Nanobody design against rubrerythrin from Halanaerobiales

Target sequence: MFTSRLKGIEALEMAKNIEKDGFEFYQEQADRVDDDLKKLFLKLANDEKDHYKRFEELKHDHKKKTGEEDDYVYEPEVSAYLRVLVESTIFPEKAIKSFNNLDSILNFAIQAEKDSILFYQELLKYNKGRTAEVLTRLIKEEKTHLLDLTKYKADLK

Starting nanobody, numbered sequentially along the chain: QVQLVESGGGSVQAGGSLRLSCAASGSLSDYLYVAWFRQAPGKGREGVAVISVETYYADAVKGRFTISQDNAKNTLYLQMNSLKPEDTAMYYCAASNSAKARRPFALDEDFYYWGQGTQVTVSS

All structures here were predicted, and every outcome rests on their computed interface scores rather than on measurement.

Trial 1. Y31D+L32E+A99I scored far below the starting design, which remained the running best. No reliable pose emerged. In CDR1, Leu32 had packed against target Phe23, Gln27, Ala45 and Asn46. A charge probably suited that partly nonpolar patch poorly, though the other changes could share the blame.

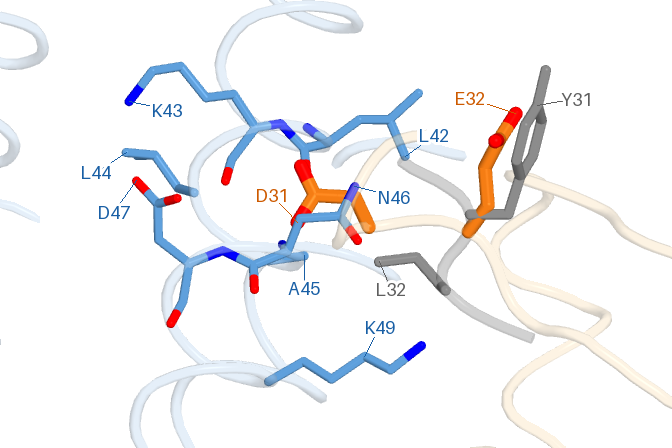
L32E and Y31D overlaid on the earlier pose near target Ala45, Asn46 and Lys49, with old side chains gray, new ones orange and target residues blue. These views use one predicted model apiece and draw its polar contacts as dashes; the text goes by what most predictions agree on, which may be fewer bonds.

Trial 2. S29R+L32F was also far inferior by the score, with no dependable pose. Binder Ser29 had only grazed target Asn46, whereas Leu32 was closely packed, so the larger, rigid phenylalanine ring may have been the harder change to accommodate.

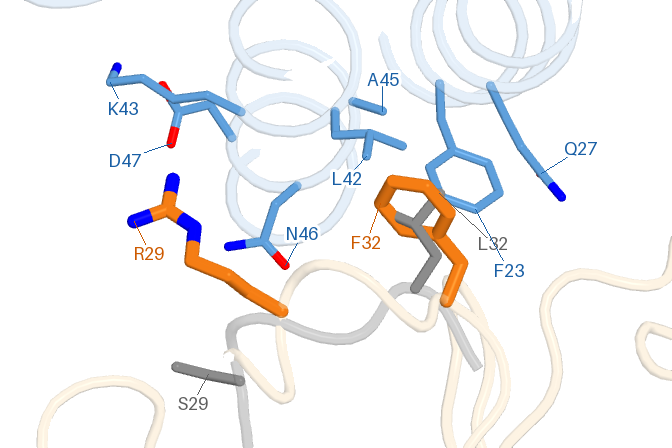
L32F and S29R with target Phe23, Gln27, Ala45 and Asn46.

Trial 3. V53I scored above the start and became the running best. In CDR2, valine had packed against target Phe23, Lys49 and Tyr52. Isoleucine kept these and reached Lys20, although binder Leu32 lost its packing on target Gln27. The extra carbon plausibly filled the space among aromatic rings and lysine stems better.

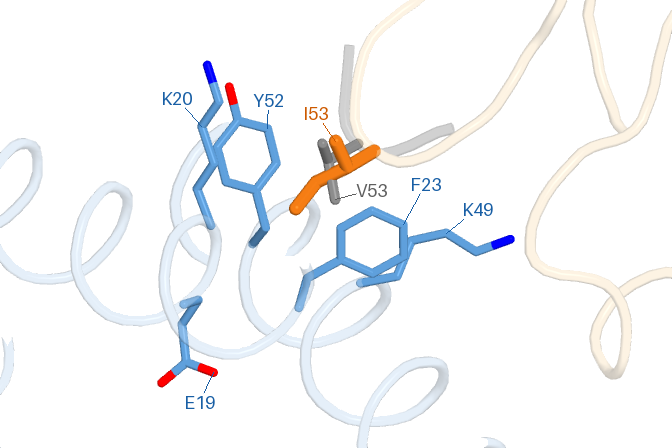
V53I with target Lys20, Phe23, Lys49 and Tyr52.

Trial 4. Y33N scored about level with the running best and was not kept. Asparagine preserved the tyrosine's hydrogen bond to target Gln27, which also gained packing from binder Leu32 and backbone hydrogen bonds with Asn97 and Ser98. Lost backbone bonds to target Lys49 and Lys53 may have offset this.

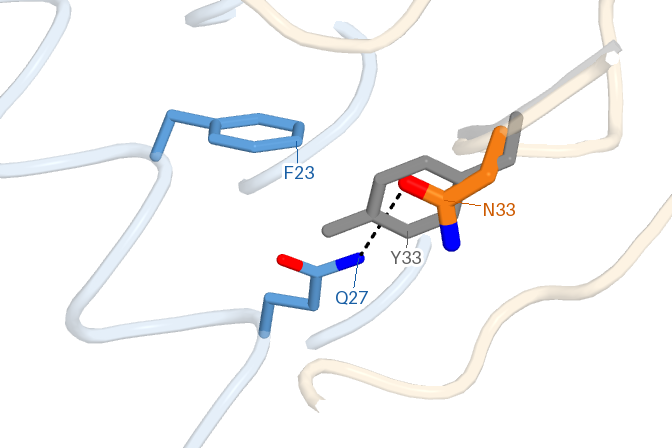
Y33N with target Phe23 and Gln27.

Trial 5. By the score, S98R was inferior to the running best. This CDR3 serine had brushed target Asp31, but arginine formed no salt bridge or other lasting contact. Binder Ala99 lost its packing on target Gln27, and Ser52 its backbone bond to target Lys53, suggesting that the bulk disturbed the fit.

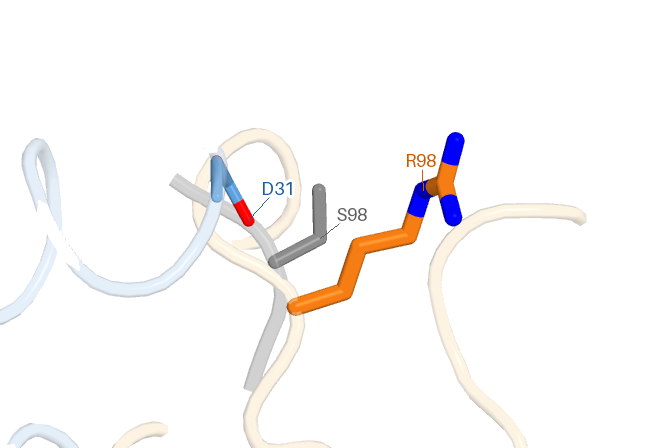
S98R with target Asp31.

Trial 6. L32Q+I51Y scored far below the running best and yielded no trustworthy pose. Glutamine put a polar amide where binder Leu32 had packed on target Phe23 and Ala45. Tyrosine enlarged a CDR2 residue that had scarcely reached target Lys53. Either could have been responsible.

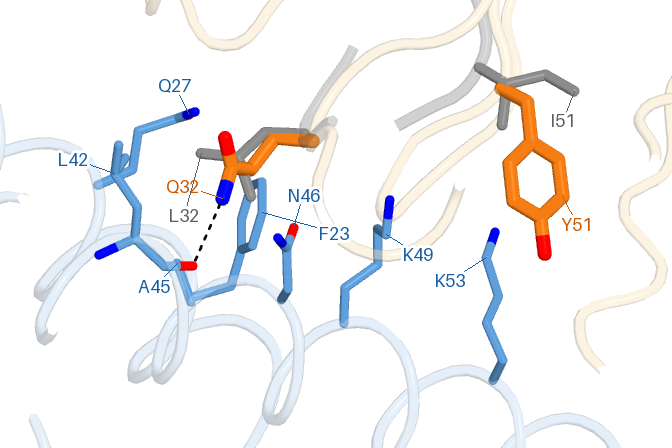
L32Q and I51Y with target Phe23, Ala45, Asn46, Lys49 and Lys53.

Trial 7. S29Y+I53V+R102H scored below the running best. Binder Tyr29 gained packing and a backbone bond with target Asn46, plus a hydrogen bond to Asp47. However, valine gave up target Lys20, and binder Ala99 lost its backbone bond to target Asp31. His102 in CDR3, like the arginine, made only glancing contact. The losses apparently outweighed the gains.

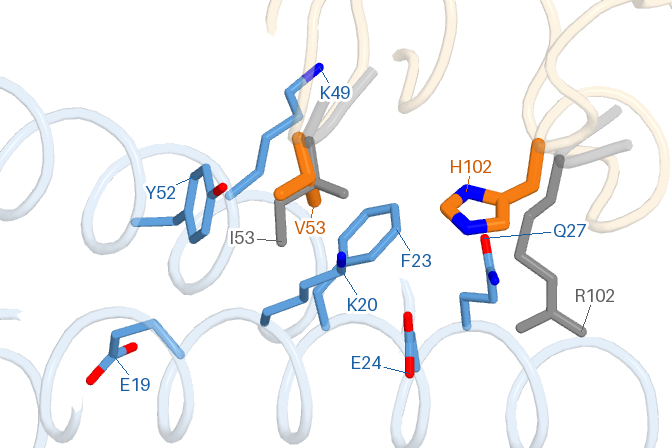
I53V and R102H with target Lys20, Phe23, Glu24, Gln27 and Tyr52.

Trial 8. S29R+Y33N+I53V roughly tied the running best, which stayed in place. Binder Arg29 made a backbone bond to target Asn46, while Asn33 only skimmed Gln27 and Val53 lacked packing on Lys49. New contacts from binder Leu32 and Asn97 to target Gln27 may have compensated. That S29R was tolerated here pointed toward L32F as the trouble in trial 2.

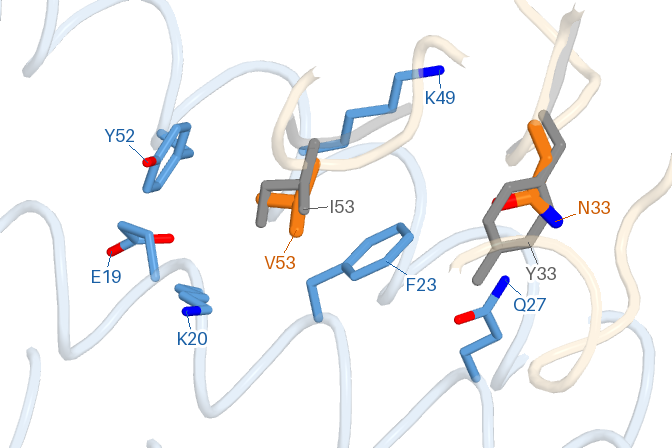
I53V and Y33N with target Lys20, Phe23, Gln27, Lys49 and Tyr52.

Trial 9. L32A+S52V+I53E was far inferior by the score, and no convincing pose was found. Both hydrophobic residues packing on target Phe23 had been replaced, one shortened and the other charged, which probably removed the core of the interface. The effect on binder Ser52's backbone bond to target Lys53 could not be judged.

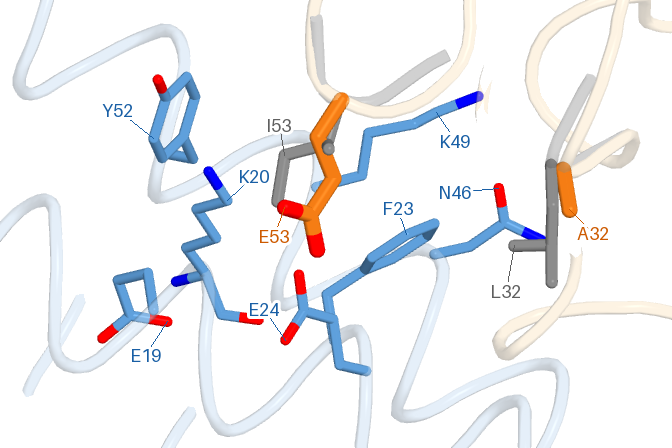
I53E and L32A overlaid on the earlier pose near target Lys20, Phe23, Asn46, Lys49 and Tyr52.

Trial 10. S52T+A99S left the score essentially unchanged and was not adopted. The hydroxyl of binder Ser99 added a hydrogen bond to target Asp31, while Thr52 lost the backbone bond to target Lys53 and lay loosely by Phe23 and Lys49.

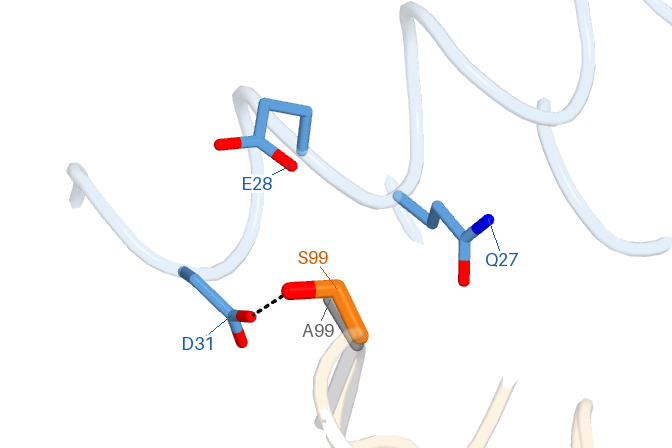
A99S with target Gln27, Glu28 and Asp31.

Trial 11. A99S alone also scored on a par with the running best and was set aside. Serine retained alanine's contacts and added hydrogen bonds to target Glu28 and Asp31. Such bonds may gain little when they merely replace bonds to water.

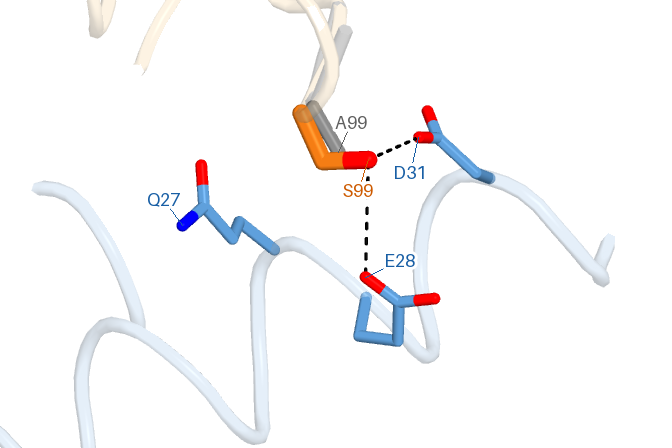
A99S with target Gln27, Glu28 and Asp31.

Trial 12. I51L+A99S proved superior by the score and became the running best. Binder Ser99 again hydrogen-bonded to target Asp31, and Leu51 met target Lys53 as faintly as isoleucine had. Since A99S alone had been neutral, I51L seemed to matter, alone or in combination, but the contacts did not show why.

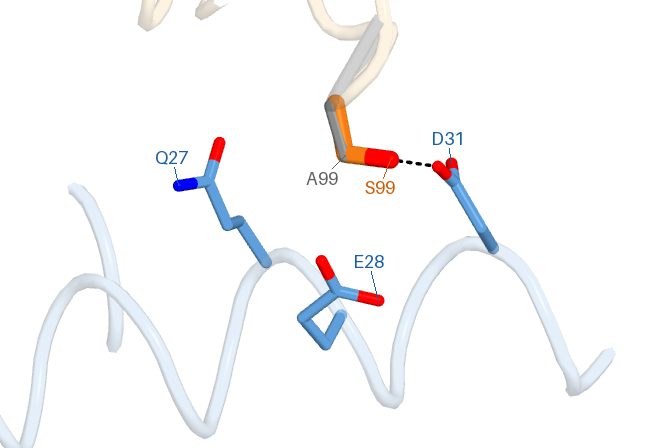
A99S with target Gln27, Glu28 and Asp31.

Trial 13. S29K+Y33N+S52T scored above the running best and replaced it. Binder Lys29 kept a backbone bond to target Asn46, and Asn33 kept the hydrogen bond to Gln27 without the ring's packing. As in trial 4, binder Asn97 and Ser98 gained backbone bonds to target Gln27, perhaps because asparagine left more room. Arg102 gained packing on target Glu24, while Tyr31 and Thr52 lacked the earlier backbone bonds to target Lys49 and Lys53. No single change could be credited.

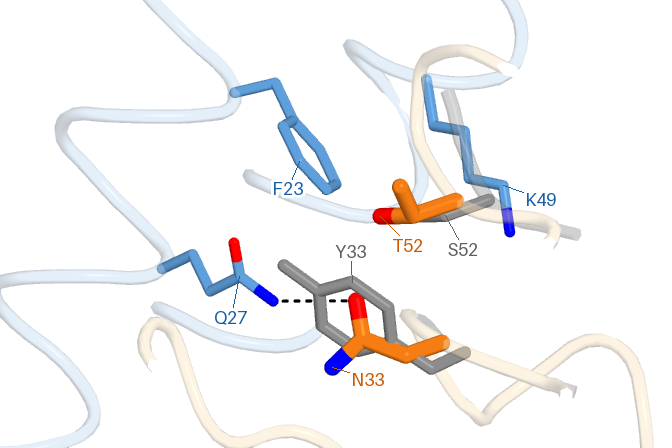
S52T and Y33N with target Phe23, Gln27 and Lys49.

Trial 14. T52Q+E54Y+N97I scored far below the running best and had no credible pose. Binder Thr52 had made little contact, but Glu54 had formed a salt bridge with target Lys20 and a hydrogen bond to Tyr52. Asn97 had made a backbone bond to target Gln27 and packed on Leu42. Losing the charge pair was one plausible cause.

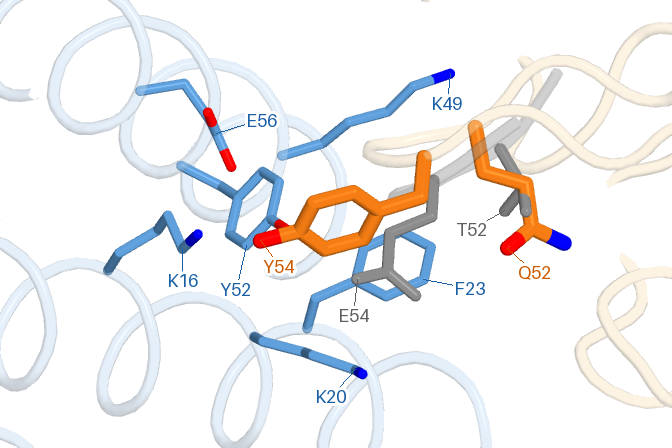
E54Y and T52Q overlaid on the earlier pose near target Lys20, Phe23, Lys49 and Tyr52.

Trial 15. S98R, now on the newer running best, was far inferior by the score. Serine's backbone bond to target Gln27 vanished, and arginine only grazed Gln27 and Asp31. The penalty exceeded that of trial 5, possibly because this position now had a bond to lose.

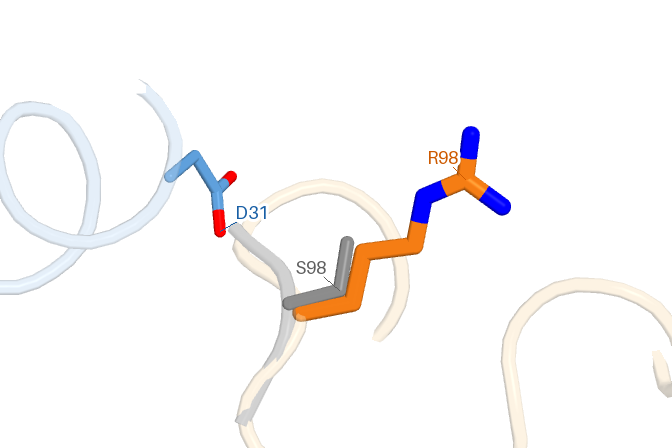
S98R with target Asp31.

The overall best came from trial 13 and carried S29K+Y33N+I51L+S52T+V53I+A99S. It scored far above the start, with a moderately confident predicted interface.

Final sequence: QVQLVESGGGSVQAGGSLRLSCAASGSLKDYLNVAWFRQAPGKGREGVAVLTIETYYADAVKGRFTISQDNAKNTLYLQMNSLKPEDTAMYYCAASNSSKARRPFALDEDFYYWGQGTQVTVSS

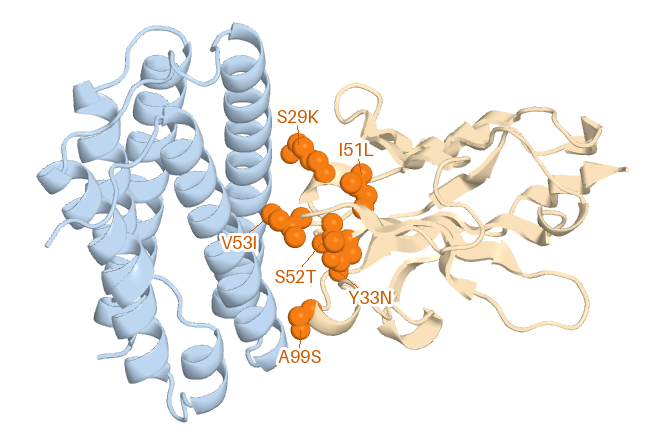
The final complex, with the target pale blue, the binder pale orange and side chains that differ from the start as orange spheres.

On this helical face, the predictions favor aliphatic side chains around target Phe23. Binder Leu32 lay between that ring, Ala45 and Asn46, and position 53 did better with isoleucine than valine, reaching across target Lys20, Lys49 and Tyr52. Beside it, they favor keeping acidic Glu54 opposite target Lys20, although it was never changed alone.

Around target Gln27, the best model used compact polar binder residues, Asn33, Asn97 and Ser98, together with Arg102. Binder Ser99 suited target Glu28 and Asp31 but brought no gain alone. Position 29 bonded through its backbone and accepted long basic side chains, and leucine at 51 appeared helpful for unclear reasons.

The predictions argue against arginine at binder position 98, despite the acid nearby. They also discourage charge at 53 and replacing Leu32: every such variant lost its pose, though always alongside other changes.